# Fitting a minibinder to a ubiquitin Mut7-C domain-containing protein

The binder covers a surface made of several strands, the loops around them and short helical stretches. That surface belongs to a ubiquitin Mut7-C domain-containing protein from Gammaproteobacteria, possibly just one domain of it. The 89-residue minibinder meets it with helices 2 and 3. All structures and binding outcomes here come from computer prediction, not measurement.

Target sequence: MYTINIRCYGELNEYLPASWQQGSFRMTVSYRITIIDILKMCQVPIDEIDLILVNGDAVDFNYQIESNDKLSIYPIFRSIDITPLNLINRGNVH

Starting binder: SNFFDFLGKSEAEKEIERIFEGIEDKALLKAAKEFYEQIKDVAEKELVKRFGDNLDKSEEKIYNSDIYDYFIARAFVTIREMIKVAEAQ

Computed backbone of the complex, before any changes:
């Protein structure tokens, strides 16, 4: 069994029990569990997700969880315009 | 002094500052810091544009902090990519 730390941001907290909202919470999971499986366990819809960091690294939904992983899960923030962010990112990454 | 002083420092900001301490290439460090300042400026402008002068009201403070953290997290990902590109050359 693996123990991991998770934090969900923004509107994603609306899917979580109150004790897991607005901060880190722990889950104990089996080996070979992916990000998709974690999202299903938390009842967070996959199409609400914009960015997932594991220990500071951006990962895709098929990433397999490792013990003591720290997950930061960000929603699609529909209340803001990210076009300026995307333009600046393109200017600094080829 | 400014709006973002009361939001505190996010986990991604702490990681960015640690990364900056490890960059010995002065041109790369300058580019990464300038990019980081650009992202913080964009984040401030977008939050002000969307939420006005009431950014620090308690009912929206946590949500606005999460939006700011998102911008900083995106900057962190890009800065690490800038470093990878520089090291591959």
């Amino acid at each position: 069994m693996y123990t991991i730390n998770i934090r969900c941001y923004g509107e994603l907290n609306e899917y979580l029990p109150a004790s897991w909202q607005q901060g880190s919470f722990r889950m104990t999971v089996s080996y070979r569990i992916t990000i998709i499986d974690i999202l299903k366990m938390c009842q967070v819809p996959i199409d609400e997700i914009d960015l997932i960091l594991v220990n500071g690294d951006a990962v895709d939904f098929n990433y397999q969880i490792e013990s003591n992983d720290k997950l930061s899960i960000y929603p699609i923030f529909r209340s803001i315009d990210i076009t300026p962010l995307n333009l600046i990112n393109r200017g600094n990454v080829h | 002094s400014n709006f973002f002083d009361f939001l505190g420092k996010s986990e991604a900001e702490k990681e960015i500052e640690r990364i900056f301490e490890g960059i010995e290439d002065k041109a790369l460090l300058k580019a990464a810091k300038e990019f980081y300042e650009q992202i913080k400026d964009v984040a401030e402008k977008e939050l002000v544009k969307r939420f006005g002068d009431n950014l620090d009201k308690s009912e929206e403070k946590i949500y606005n902090s999460d939006i700011y953290d998102y911008f900083i997290a995106r900057a962190f990902v890009t800065i690490r990519e800038m470093i990878k590109v520089a090291e591959a050359q």

Each round mutates the parent, meaning the best design so far. Mutations are always in the binder, and target residues are marked as such.

## Around the target's loops and strands

Q: In round 1, is the binder predicted to attach better after E46D+R50W?

A: No, it is predicted to attach far less well. In the parent's helix 2, E46 and R50 hydrogen-bond to the backbone of target D81 and S79, respectively. The variant cannot be placed reliably. Aspartate may be too short, or tryptophan too bulky, to serve this loop.

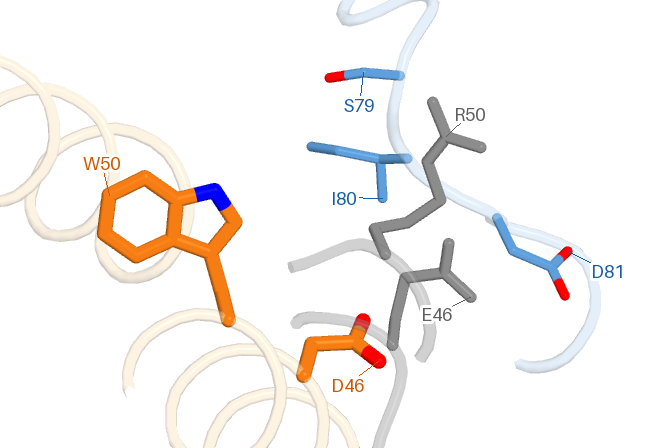
E46D+R50W beside target S79, I80 and D81, with old side chains in gray, new ones in orange and target residues in blue. Here and below, any dashes link polar atoms that lie close in one sampled model; the description keeps to bonds found in a majority of the models.

Q: Would D69I+Y70I, in round 2, be expected to raise or lower binding?

A: Lower it greatly, most likely. On helix 3, D69 rests against target Y9, while Y70 lies against target Y74 and F77 and hydrogen-bonds to target D50. No dependable complex emerges. Isoleucine offers neither ring nor hydroxyl, a plausible cause, though the mutations cannot be separated.

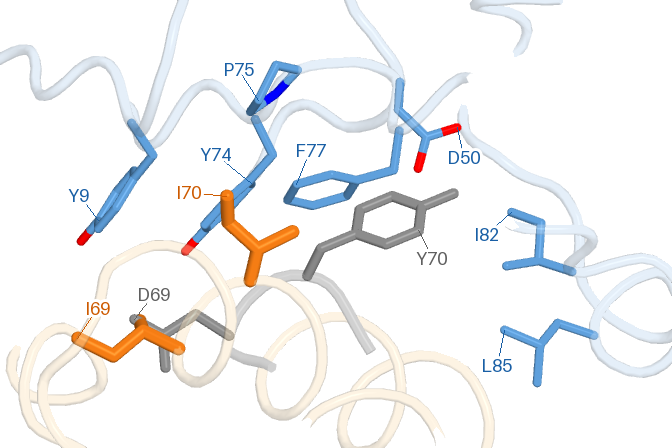
D69I+Y70I near target Y9, D50, Y74 and F77.

Q: Is round 3's R50Y+M82F predicted to bind less well than the parent?

A: Yes, much weaker binding is predicted. Y50 keeps the backbone hydrogen bond to target S79 and leans on target I80. M82 only grazed target N92, and F82 makes no lasting contact. F35 and Q38 lose packing around the target's helical end, but these modest changes hardly explain so large a drop.

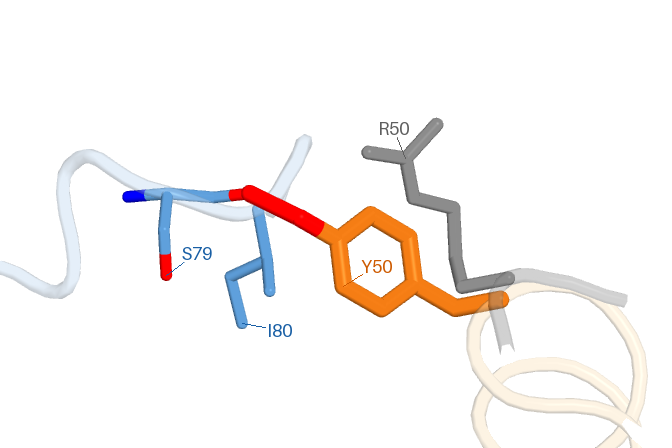
R50Y near target S79 and I80, with the old binder laid onto the new pose.

Q: How would predicted binding shift with E46D+R50H+I67S+R74Q in round 4?

A: It would likely weaken sharply, and the model finds no convincing arrangement. Besides altering the loop-binding pair, the variant removes I67, which sits against target F77 and I80, and R74, which forms a salt bridge with target D50. Losing hydrophobic bulk or that positive charge could each contribute.

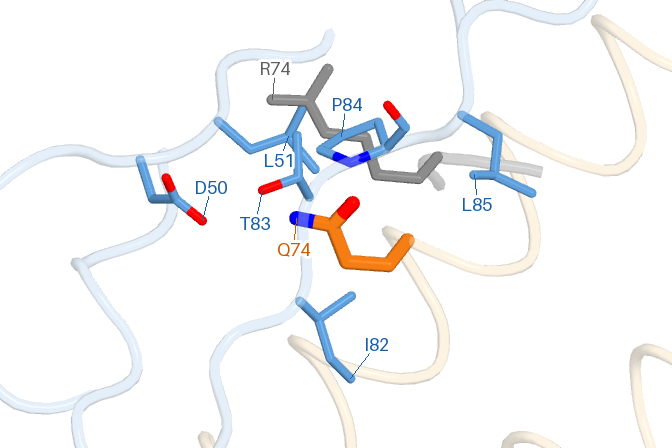
R74Q near target D50, L51 and L85.

Q: Is Y63N+Y70F, in round 5, expected to enhance or reduce affinity?

A: It is expected to reduce it heavily. The parent's Y63 covers target G10, E11 and F77 and hydrogen-bonds to target E11 and S79. Asparagine lacks that reach, and F70 lacks the hydroxyl for target D50. Either may explain why the variant's placement is uncertain.

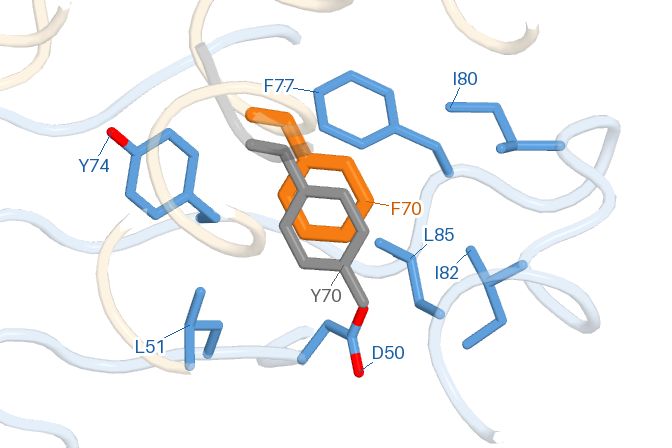
Y70F near target D50, Y74 and F77.

## Along the binder's contact helices

Q: Does the model have the binder attaching better after V42I+D66E+T78I+R80F in round 6?

A: No, it is predicted to attach much less well. E66 keeps the backbone hydrogen bond to target G10 and gains a salt bridge with target R7. However, I78 cannot hydrogen-bond to target N89, F80 gives up the salt bridge with target D57, and I42 loses target I88. The polar losses may outweigh the gain.

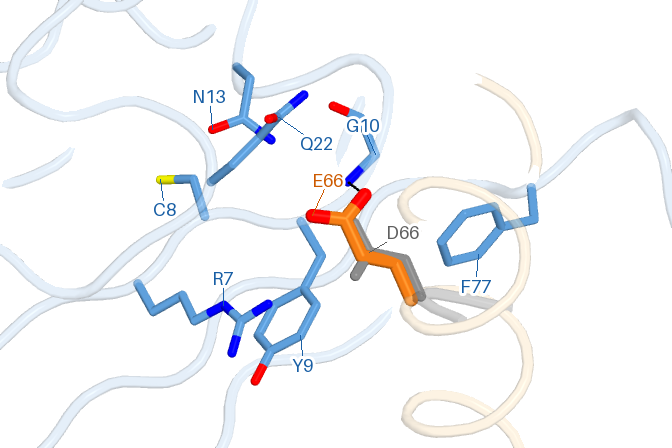
D66E near target R7, Y9 and G10.

Q: Relative to the parent, should round 7's Y63E+A73N raise or lower predicted binding?

A: Lower it steeply, most likely, with no trustworthy binding geometry. E63 puts a negative charge where tyrosine met target E11. N73 puts a larger, polar group where alanine fitted against target Y74. Repulsion and crowding are both plausible.

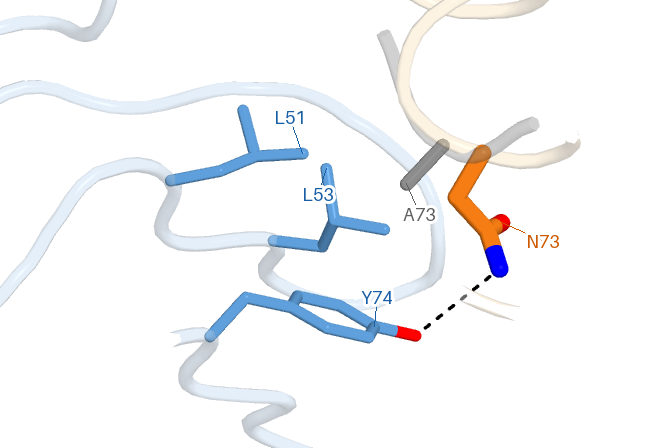
A73N near target L51, L53 and Y74.

Q: Is weaker binding expected from E46K+R50K+Y63E+N64V in round 8?

A: Yes, weaker binding is expected. K46 retains the backbone hydrogen bond to target D81, but K50 only brushes target S79. E63 still hydrogen-bonds to target S79 while losing the ring's packing, a likely cost. Position 64 has no persistent contact either way. Since a complex is modelled here, Y63E need not abolish the pose.

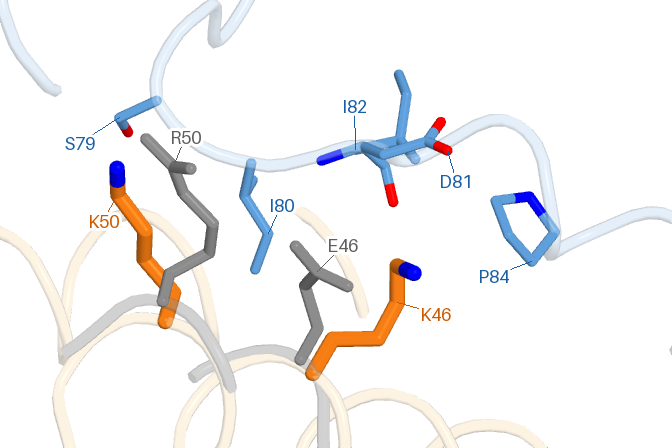
E46K+R50K along target S79, I80, D81 and P84.

Q: What would V42A+F76V do to predicted binding in round 9?

A: It would probably not shift. A42 keeps target P84 but loses target I88, and V76 scarcely reaches target G56, where F76 rested. New packing elsewhere, including V77 against target L51, may compensate. These positions seem to tolerate smaller side chains, but the starting design remains the parent.

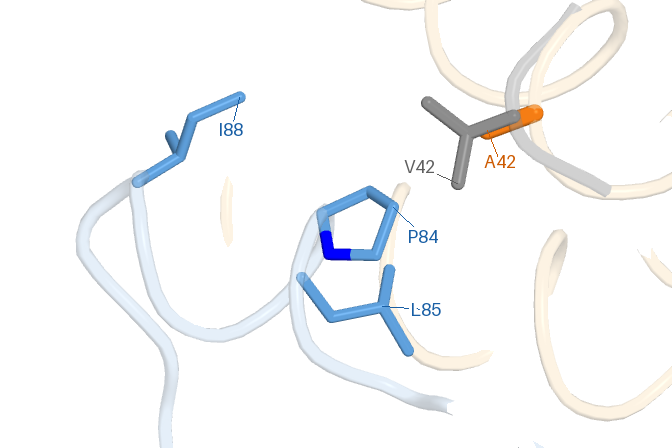
V42A near target P84, L85 and I88.

Q: Is round 10's I62M+D69E+F76L+T78S expected to be affinity-enhancing or affinity-reducing?

A: It is expected to be enhancing, and the variant becomes the parent. E69 still rests on target Y9 and L76 on target G56. S78 keeps the hydrogen bond to target N89 but leaves target V93, while M62 only skims target R7 and Q22. The contacts do not explain the gain, and no single mutation can claim it.

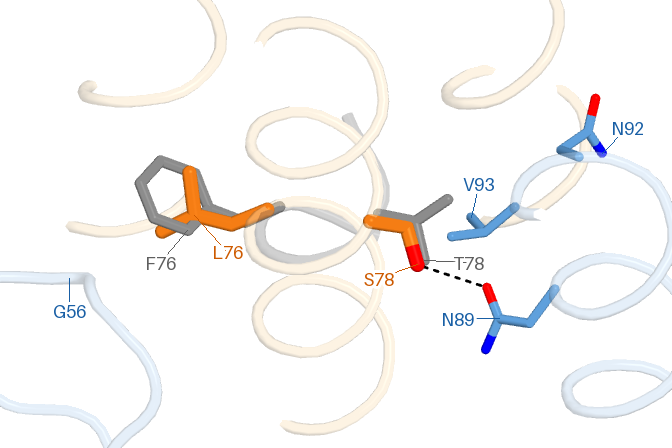
F76L+T78S near target G56, N89 and V93.

Q: After F35R+R80K in round 11, is the binder predicted to attach better?

A: Yes, better attachment is predicted, and both mutations carry forward. On helix 2, R35 keeps F35's contact with target I88 but not target N92. K80 preserves the salt bridge with target D57 and the backbone hydrogen bond to target G56, and M62 settles against target Q22. Arginine may suit an edge position, offering a carbon chain for packing and a charged tip for water, but its share is unknown.

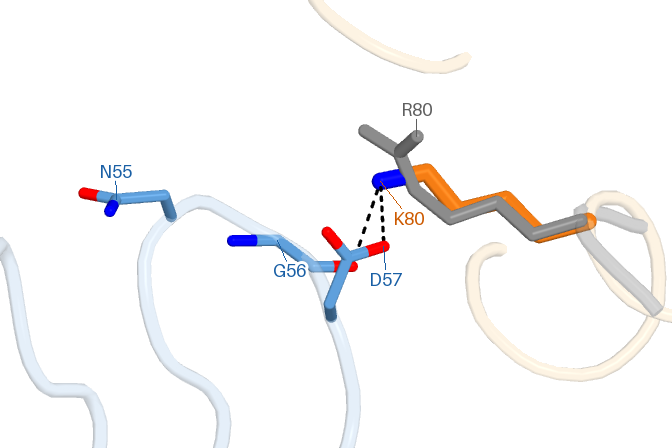
R80K beside target N55, G56 and D57.

## The target's hydrophobic patch and acidic residues

Q: Would R35W+I39F+Y63R+K80N, in round 12, be expected to raise or lower binding?

A: Lower it, most likely. W35 and F39 maintain packing on target I88, and W35 adds target N89. But R63 keeps none of the tyrosine's contacts, and neutral N80 retains only the hydrogen bond to target G56. R74 also loses its salt bridge with target D50. These losses probably dominate.

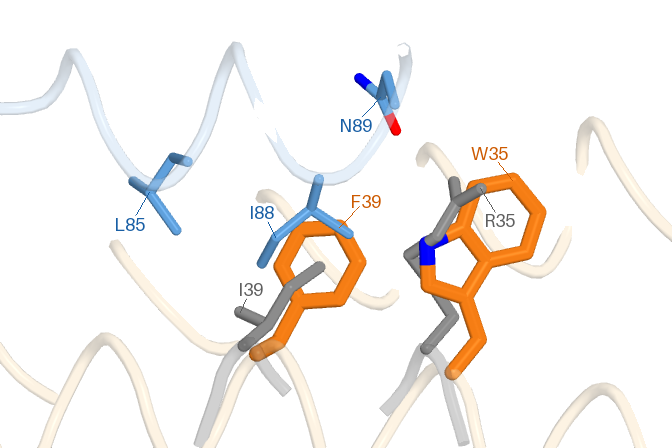
R35W+I39F against target L85, I88 and N89.

Q: Would round 13's Y63Q+D66N+E69K+R74Y be expected to bind less well than the parent?

A: Yes, far weaker binding is predicted. The binder shifts, and Q63, N66 and K69 all disengage from the region around target Y9 and G10. The binder's new Y74 lies against target D50, L51 and F77 without arginine's polar bonds. Removing acids near target R7 and the positive charge facing target D50 probably spoils the electrostatic match.

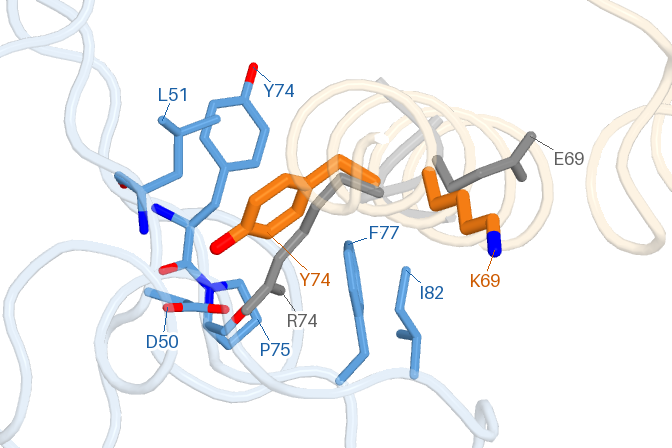
E69K+R74Y with target D50, L51, Y74 and F77, the old binder laid onto the new pose.

Q: How would predicted binding shift if the parent took on I39L+E46V+I67Y+F71L in round 14?

A: It would likely weaken greatly. L39 keeps the same partners, but V46 loses the backbone hydrogen bond to target D81, and L71 no longer reaches target L85. Y67 gains a hydrogen bond to target S79, while Y63 loses its hold on target S79 and F77. The bulkier residue may displace its neighbour.

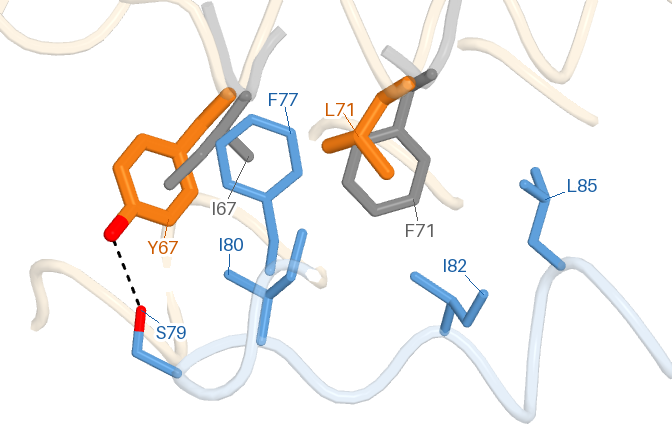
I67Y+F71L among target F77, S79, I80 and L85.

Q: Is R50L+K80Y, in round 15, expected to enhance or reduce affinity?

A: It is expected to reduce it. L50 touches target S79 but cannot hydrogen-bond to its backbone. Y80 hardly meets target G56 and forfeits the salt bridge with target D57. E69 gains polar bonds to target R7 and Y9, apparently too little compensation.

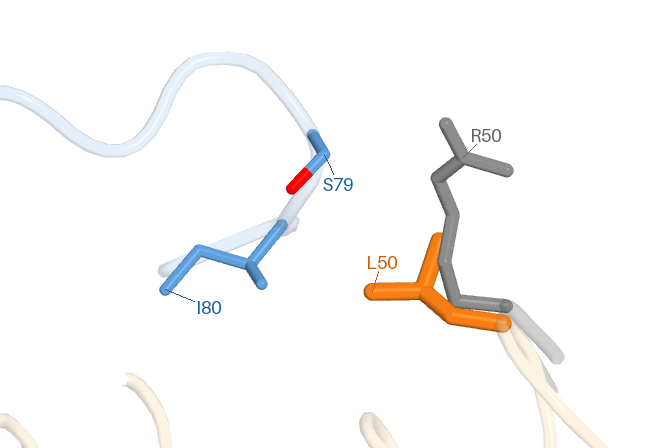
R50L beside target S79 and I80.

Q: Is better attachment predicted after E46Q+M62I in round 16?

A: No, it is predicted to be about as before, so the parent stays. Q46 keeps the backbone hydrogen bond to target D81, though not the packing on target I80, and I62 only grazes target Q22. Position 46 apparently does not need a negative charge.

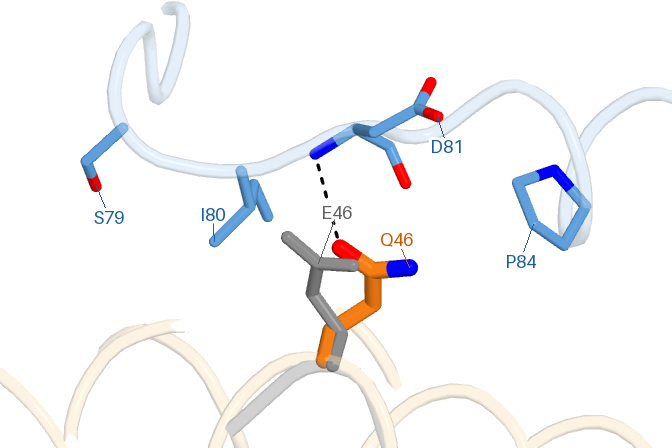
E46Q near target S79, I80 and D81.

## What this target wants from a binder

The best design comes from round 11 and carries F35R+I62M+D69E+F76L+T78S+R80K. It is predicted to bind better than the start, with a confidently modelled interface.

Final binder: SNFFDFLGKSEAEKEIERIFEGIEDKALLKAAKERYEQIKDVAEKELVKRFGDNLDKSEEKMYNSDIYEYFIARALVSIKEMIKVAEAQ

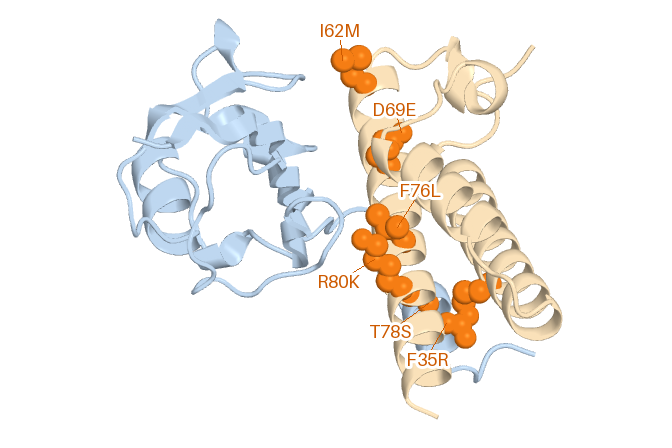
The whole final complex, with the target in pale blue, the binder in pale orange and side chains that differ from the start as orange spheres.

Every round combined mutations, so the lessons for single positions are inferences. On helix 3, the predictions favor tyrosines at 63 and 70, with rings against target F77 and hydrogen bonds to target E11, S79 and D50. They favor hydrophobic I67 and F71 over target I80, and small A73 against target Y74. Charges are best kept complementary: acids at 66 and 69 near target R7 and Y9, R74 for target D50, and lysine or arginine at 80 for target D57. A small hydroxyl side chain at 78 suits target N89.

On helix 2, the predictions favor glutamate or glutamine at 46 and arginine at 50, hydrogen-bonding to the target's loop backbone, with I39 and V42 against its hydrophobic helical patch. Positions 35, 42, 62 and 76 allow some variation.

The changes to avoid are replacing Y63, Y70, R50 or R74, shortening residue 46, and removing the positive charge at 80. Every variant containing one of these is predicted to bind less well than its parent.